Side-chain substitutions in a minibinder against a Bacteroidota four helix bundle protein

The target is a four helix bundle protein from Bacteroidota.

Target sequence: MAKVDKFEDLHCWQEARILIREIYRISNSQELKTDYSLKDQIRRASVSGMNNIAEGFSRYNVKECVRFLNIAQSSMTEVKSMLYILEDIGYVEKERLIGLHDQVDKTKKLTLGFIRYLVGRKVTKT

Starting binder sequence: SLERELERLSEELVDNFLFFIVVLPPSEIRKYLKSLGFDDEDVDFFLSLVKKYKKELLSDPNFEKLSDEEFRKPAREFMKEFRDYVKKRHQ

In silico complex, binder last:
């Protein structure tokens, strides 16, 4: 049977990594580069998302794993909320924002899917 | 034999649909299927089905409330499509 032995093999973690790369790229734009407060907040939220997936995977019991994964998916919602700020103040081009929204949504949905898998696995035994 | 591996894969996928569709990345799916003896063309088709069923599943607004039986039905459909493709290709 196929296995996931390390958090690097989780699809949701890999998509969170992609999101962070894109967040750091846009946060070096001229306008956002000098808005230190907003730049710091969006970077922290995206990094929190990826790190909580990795930490949840490392937990000994499913309930703790799910708790960290819920923090991760909530961090994705925080990133998505801040993307609307970027849209309203014009710091980032609309085409790039569409891509970022898609990446956030994908990462969040995969994280929720992993949670559903873990919860269902506890119920489906024997 | 190919039929034996298809039956084994069918049993595992039907019991673990979310693992295959949501948890594993495409690279890990390819690695696993290759270890069972499927060639790259069979694996490419399998991955196309993963993409199709993942899209349908994750766009369902009731996704988190779906029962285990509700995952088994699309998993059986998935395996029927894959089995039909592989058998036709390897006649």
């Amino acid at each position: 049977m196929a296995k996931v032995d390390k958090f690097e093999d989780l699809h949701c973690w890999q998509e969170a990594r992609i999101l962070i790369r894109e967040i750091y790229r846009i946060s070096n734009s001229q306008e956002l580069k000098t808005d230190y407060s907003l730049k710091d907040q969006i970077r922290r939220a995206s990094v929190s998302g990826m790190n909580n997936i990795a930490e949840g995977f490392s937990r000994y019991n499913v309930k703790e794993c799910v708790r960290f994964l819920n923090i991760a998916q909530s961090s994705m919602t925080e990133v998505k909320s801040m993307l609307y700020i970027l849209e309203d103040i014009g710091y980032v081009e609309k085409e790039r924002l569409i891509g970022l929204h898609d990446q956030v949504d994908k990462t969040k949905k995969l994280t929720l899917g992993f949670i559903r898998y873990l919860v269902g696995r506890k119920v489906t035994k024997t | 034999s190919l039929e034996r591996e298809l039956e084994r894969l069918s049993e595992e996928l039907v019991d673990n649909f979310l693992f295959f569709i949501v948890v594993l990345p495409p690279s890990e799916i390819r690695k696993y299927l290759k270890s069972l003896g499927f060639d790259d063309e069979d694996v490419d088709f399998f991955l196309s089905l993963v993409k199709k069923y993942k899209k349908e599943l994750l766009s369902d607004p009731n996704f988190e409330k779906l029962s285990d039986e509700e995952f088994r039905k699309p998993a059986r459909e998935f395996m029927k499509e894959f089995r039909d493709y592989v058998k036709k290709r390897h006649q």

Every structure and every change in binding described here is a computed prediction, not a measurement.

The first mutant carries Leu18Arg. In the starting design, which is the running best for now, Leu18 of the binder's second helix rests against target Arg116 and Tyr117. The substitution is predicted to destabilize the complex greatly, and no reliable binding arrangement emerges. A likely reason is that it replaces a nonpolar contact with a positive charge beside the target's own arginine.

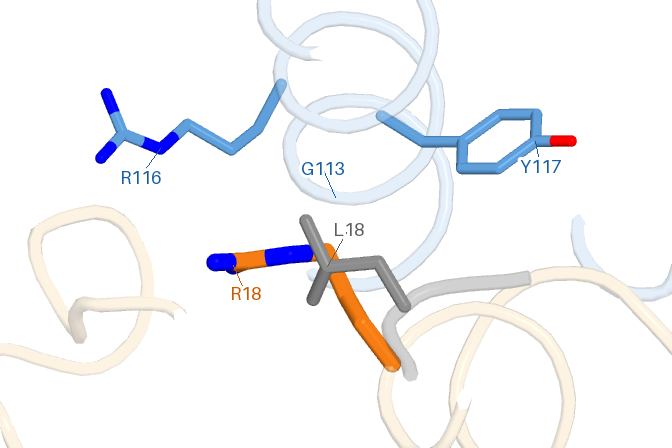
Leu18Arg near target Gly113, Arg116 and Tyr117, with the old side chain gray, the new one orange and target residues blue. Here and below, any dashes link polar atoms that lie close in one sampled model; a bond that most other predictions lack is treated as absent in the text.

Leu18Lys comes paired with Pro25Thr, which alters a binder loop residue touching target Asp9, His11 and Gln14. This mutant scores far below the running best, and its placement is uncertain. Positive charge at position 18 is again a suspect, although the threonine may contribute.

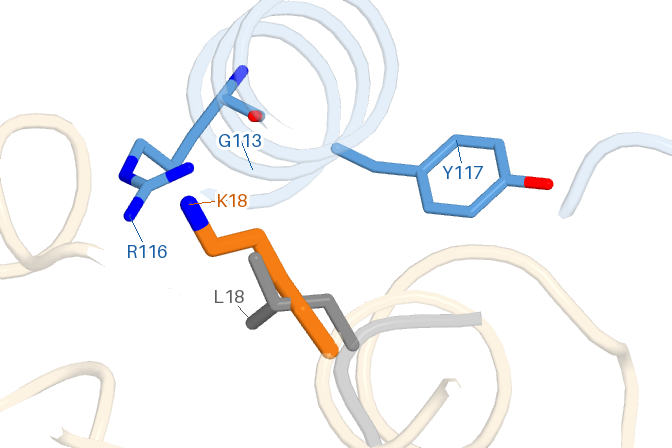
Leu18Lys, laid onto the earlier design's pose, near target Gly113, Arg116 and Tyr117.

Leu58Val shortens a side chain in the binder's fourth helix that leans on target Lys109. Predicted stability is essentially unchanged, so the leucine stays. Valine still reaches Lys109, suggesting that a smaller nonpolar group suffices. Elsewhere, binder Glu12 gains a hydrogen bond to the backbone of target Ala2, while binder Lys54 loses one to target His11.

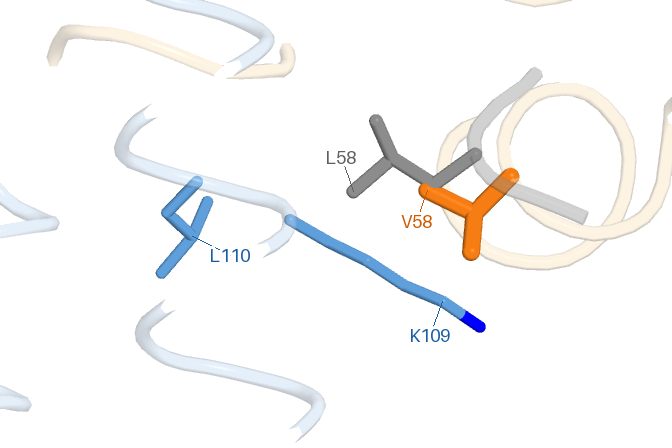
Leu58Val beside target Lys109 and Leu110.

The next mutant combines Phe19His and Asp68Thr. Binder Phe19 nestles among target Ala2, Lys3, Val4 and Tyr117, and binder Asp68 forms a salt bridge with target Arg116. A large destabilization is predicted, with no dependable model of the complex. Either the more polar ring or the missing charge could be responsible.

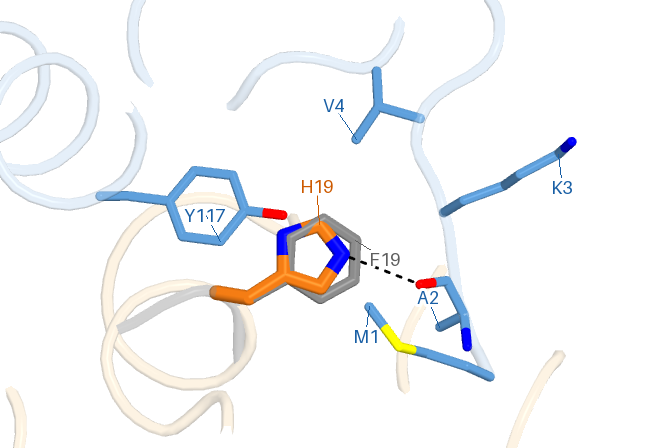
Phe19His among target Met1, Ala2, Lys3, Val4 and Tyr117.

Asp68Leu alone changes the fifth-helix partner of target Arg116. It scores level with the running best and is not kept. The leucine meets target Gly120 and Thr124 instead, binder Phe71 leaves Arg116, and the Glu12 hydrogen bond reappears. The salt bridge seems dispensable, which points toward His19 as the previous mutant's problem.

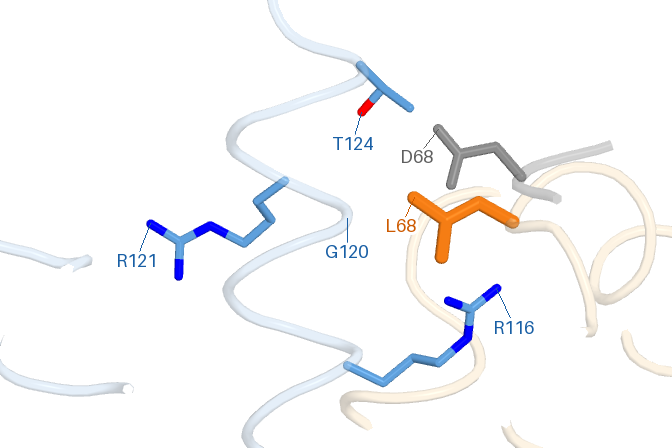
Leu68 replacing Asp68 near target Arg116, Gly120, Arg121 and Thr124.

Leu24Pro and Asp68Glu are made together. Leu24, in a binder loop, only grazes target Ala2, Lys3, Val4 and His11, while Asp68 holds the salt bridge. The pair makes no appreciable difference to predicted stability and is dropped. Pro24 touches target Ala2, Glu68 touches target Thr124 without the bridge, and contacts around the target's N-terminus shift. Both positions appear to have some latitude.

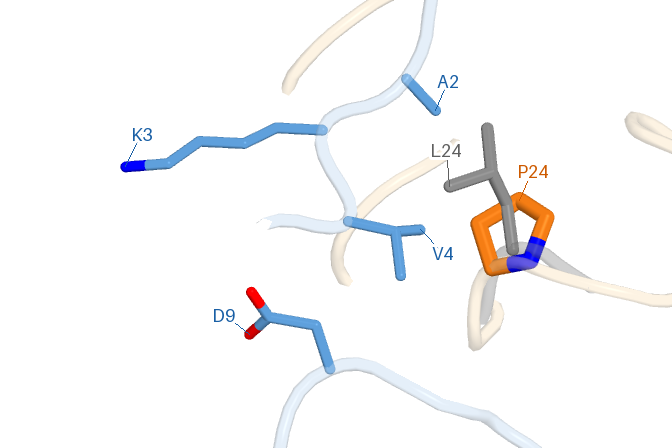
Leu24Pro near target Ala2, Lys3, Val4 and Asp9.

Val22Ala and Glu28Ala trim two side chains. Binder Val22 sits against target Leu110 and Gly113, and binder Glu28 lies against target Asp9, a like charge. The mutant scores about even with the running best, which stands. Ala22 keeps only Gly113, Ala28 has no lasting contact, and binder Pro26 meets target His11 as Lys54 loses its hydrogen bond there. Relief of repulsion may offset lost packing, or both changes may be neutral.

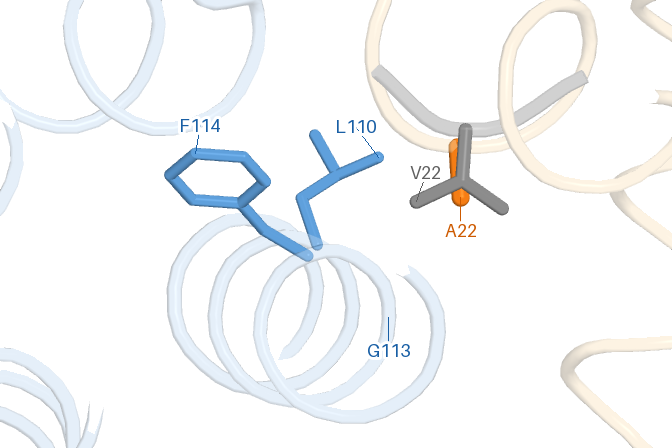
Val22Ala facing target Leu110, Gly113 and Phe114.

Leu58Glu puts an acid in place of the binder leucine resting on target Lys109. It is predicted to destabilize the complex. Despite their opposite charges, the glutamate hardly reaches the lysine. Since valine is tolerated, the useful contact is probably with the lysine's hydrocarbon stem.

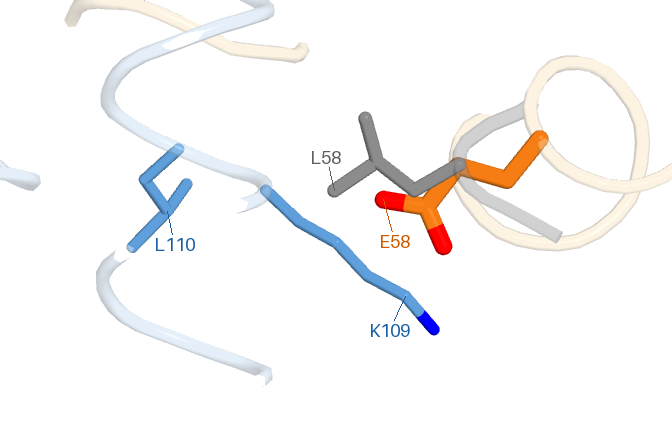
Leu58Glu beside target Lys109 and Leu110.

Val22Gln brings a longer, polar side chain to the binder position facing target Leu110 and Gly113. The result scores far below the running best and cannot be placed with confidence. Glycine lets a neighboring helix approach closely, likely leaving little room for glutamine and no partner for its amide.

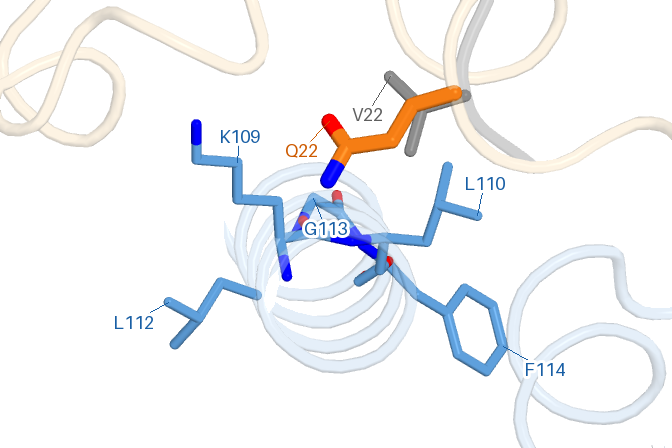
Val22Gln, laid onto the earlier design's pose, near target Lys109, Leu110, Leu112, Gly113 and Phe114.

Phe71Leu replaces a ring in the binder's fifth helix that lies against target Arg116. The substitution is predicted to stabilize the complex, and this mutant becomes the running best. Leucine only brushes Arg116, so the contacts do not explain the gain. It may fit better within the binder itself.

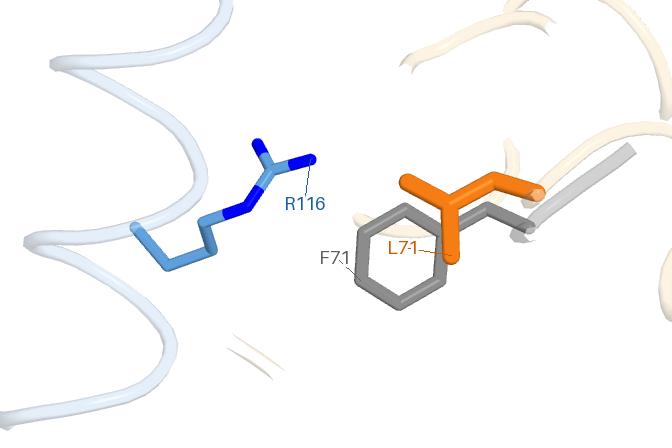
Phe71Leu next to target Arg116.

On this background come Phe19Arg and Val23Leu. Phe19 occupies the patch formed by the target's N-terminus and Tyr117. Binder Val23 touches target Phe114 and Tyr117 and makes a backbone-to-backbone hydrogen bond with target His11. The pair scores far below the running best, leaving no trustworthy pose. Charge in a largely nonpolar patch and crowding at position 23 are both plausible causes.

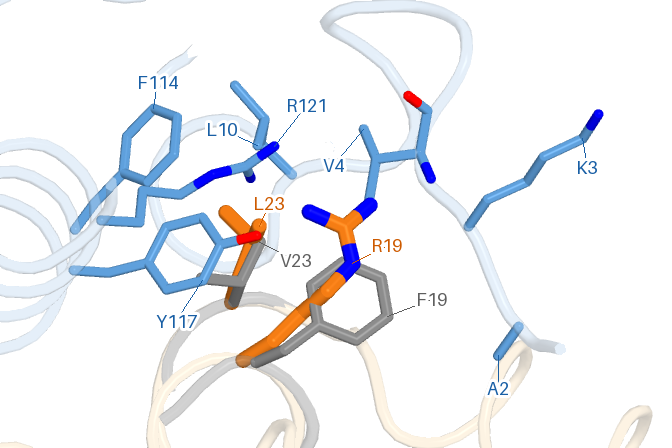
Phe19Arg and Val23Leu, laid onto the earlier design's pose, near target Ala2, Lys3, Val4, Leu10, Phe114, Tyr117 and Arg121.

Leu71Ala further shrinks the binder residue that brushes target Arg116. The prediction is a less stable complex, so leucine remains. Alanine makes no persistent target contact. With leucine above both phenylalanine and alanine, this position seems to prefer intermediate bulk, perhaps to support the binder's own packing.

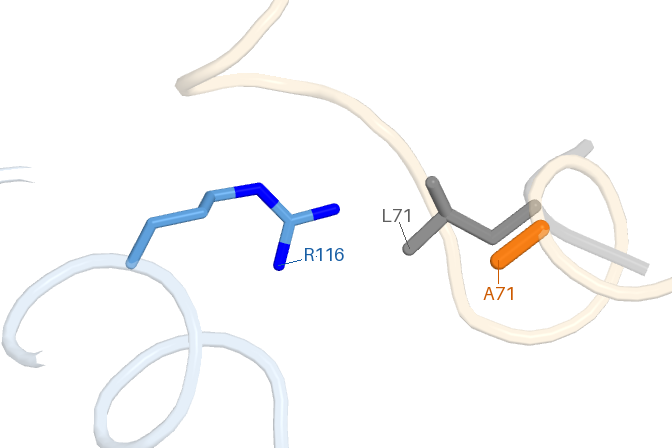
Leu71Ala next to target Arg116.

Leu24Ile changes the branching of the binder loop residue that skims the target's N-terminus and His11. Predicted stability holds steady, and the running best is retained. Isoleucine settles against target Val4, a contact that apparently adds little.

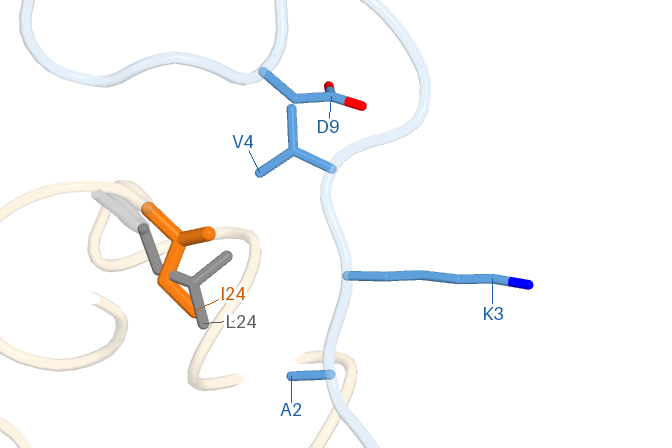
Leu24Ile near target Ala2, Lys3, Val4 and Asp9.

Pro25Ser alters the binder loop where it touches target Asp9, His11 and Gln14. This mutant scores above the running best and takes its place. Ser25 hydrogen-bonds to the backbone of Asp9 through both its main chain and its side chain, hydrogen-bonds to Gln14, and stays against His11. Binder Glu12 also bonds to the backbone of target Ala2. Serine offers a backbone NH and a hydroxyl, both absent from proline, which probably explains the gain.

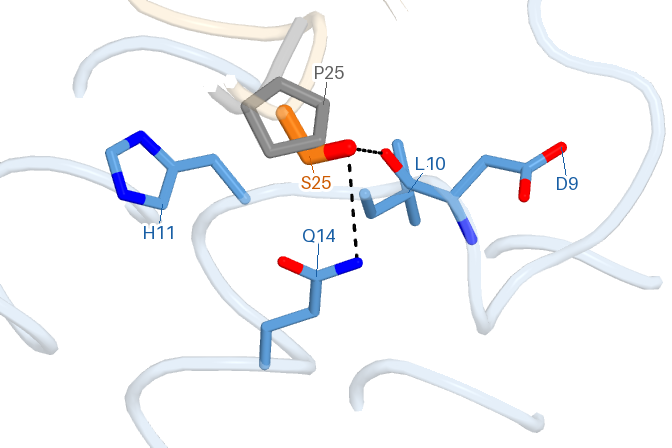
Pro25Ser among target Asp9, Leu10, His11 and Gln14.

Asp15Thr is then combined with Leu58Gln. Asp15, in the binder's first helix, makes glancing contact with target Arg121, and Leu58 rests on target Lys109. Together they are predicted to destabilize the complex severely, and no convincing pose is found. A polar residue at 58 would echo the glutamate result, but losing the acid near Arg121 may also matter.

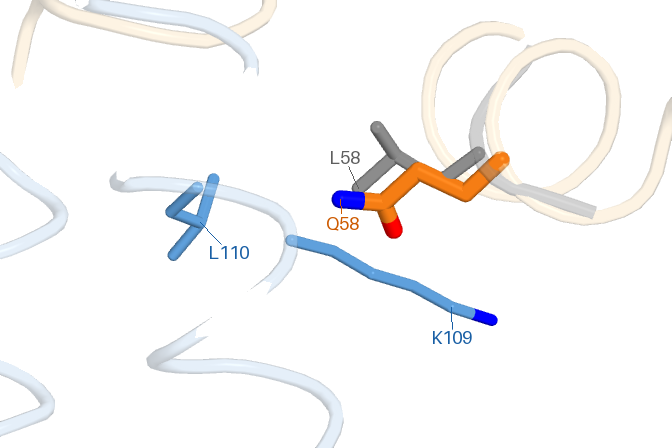
Leu58Gln, laid onto the earlier design's pose, beside target Lys109 and Leu110.

Glu28Val arrives with Leu49Lys. Glu28, in the binder's third helix, sits close to the like-charged target Asp9, whereas Leu49 has no regular target contact. The pair is predicted to stabilize the complex, and both substitutions enter the running best. Val28 touches Asp9 without repelling it, and Lys49 stays off the target. Binder Lys54 now lies against target His11, and target Leu110 trades binder Val22 for Leu58. Charge relief is a reasonable explanation, though neither substitution is tested alone.

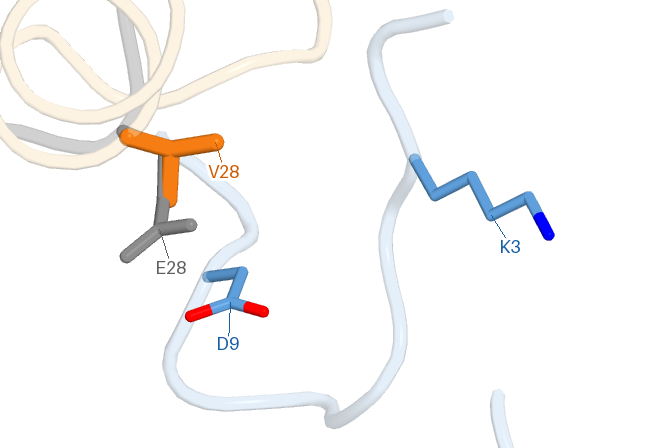
Glu28Val near target Lys3 and Asp9.

The next mutant has Val22Ser and Leu24Val. Binder Val22 now rests on target Gly113, while Leu24 lightly touches the target's N-terminus, Asp9 and His11. It scores far below the running best. Ser22 makes only faint contact with target His11 and Leu110, and Val24 meets target Val4. Loss of the close fit at Gly113 may be part of the cost.

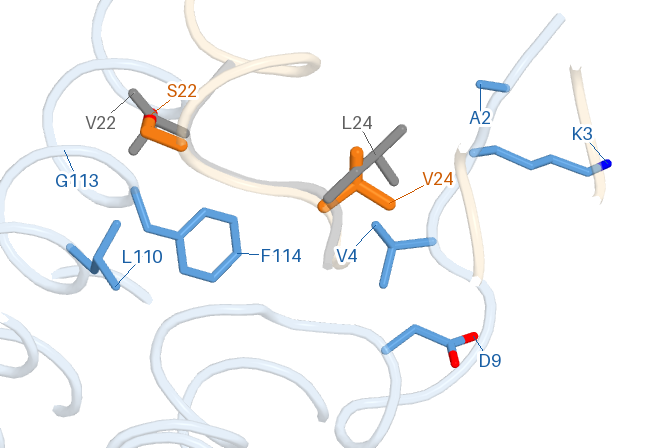
Leu24Val and Val22Ser near target Ala2, Lys3, Val4, Asp9, Leu110, Gly113 and Phe114.

Val22Ser by itself changes only the binder residue over target Gly113. It scores below the running best, though less steeply than the pair. Serine keeps the Gly113 contact, but binder Leu58 loses target Leu110. A hydroxyl probably suits this nonpolar spot poorly, and Val24 appears to add to the penalty when both are present.

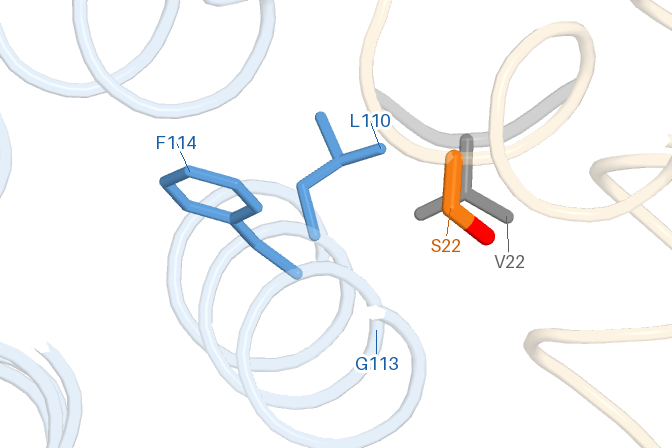
Val22Ser facing target Leu110, Gly113 and Phe114.

Phe19Tyr is paired with Leu24Gln. Binder Phe19 contacts target Ala2, Lys3, Val4 and Tyr117, with Leu24 at the edge of that patch. The mutant is predicted to destabilize the complex and is set aside. Tyr19 hydrogen-bonds to the backbone of target Ala2 and Val4, and Gln24 touches Val4. Binder Glu12 and Phe20 shift from target Ala2 to Met1. The new hydrogen bonds may not repay the cost of stripping water from polar groups, but the blame cannot be assigned to either substitution.

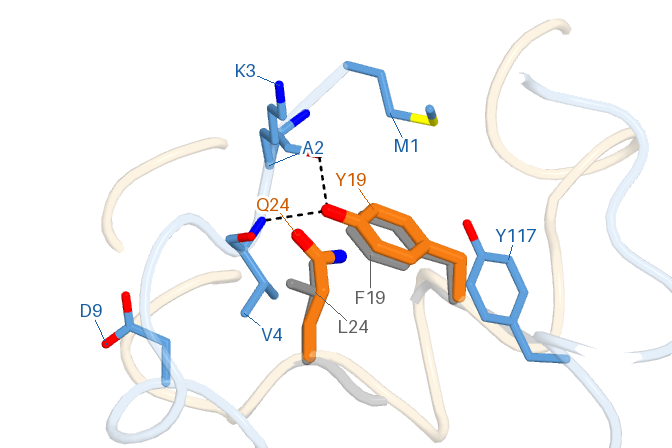
Phe19Tyr and Leu24Gln near target Met1, Ala2, Lys3, Val4, Asp9 and Tyr117.

The best design overall carries Pro25Ser, Glu28Val, Leu49Lys and Phe71Leu. It scores far above the starting design, and its interface is predicted with confidence.

Final binder sequence: SLERELERLSEELVDNFLFFIVVLSPSVIRKYLKSLGFDDEDVDFFLSKVKKYKKELLSDPNFEKLSDEELRKPAREFMKEFRDYVKKRHQ

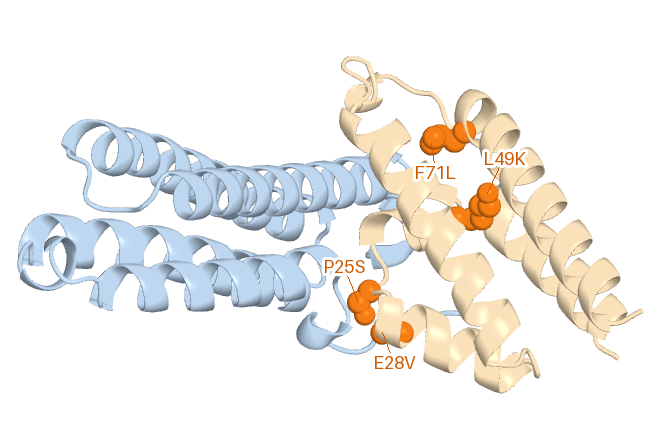
The whole final complex, with the target pale blue, the binder pale orange and side chains that differ from the start as orange spheres.

Against this target, the predictions favor a nonpolar center on the binder's second helix: Leu18 against target Arg116 and Tyr117, Phe19 between the target's N-terminus and Tyr117, a small nonpolar residue such as Val22 over target Gly113, and Val23 against target Phe114 and Tyr117. Binder position 58 likewise does best with a nonpolar side chain beside target Lys109 and Leu110.

Around this center, they favor backbone pairing of binder Val23 with target His11, and a serine at 25 that hydrogen-bonds to target Asp9 and Gln14. An uncharged residue at 28 looks suitable, although valine's gain is seen only together with Lys49. Leucine is preferred at 71, and the salt bridge from 68 appears optional.

The predictions argue against positive charge at binder position 18, polar side chains at 22 and 58, and shrinking 71 to alanine. More polar replacements for Phe19 also look unpromising, though each is seen only alongside another substitution.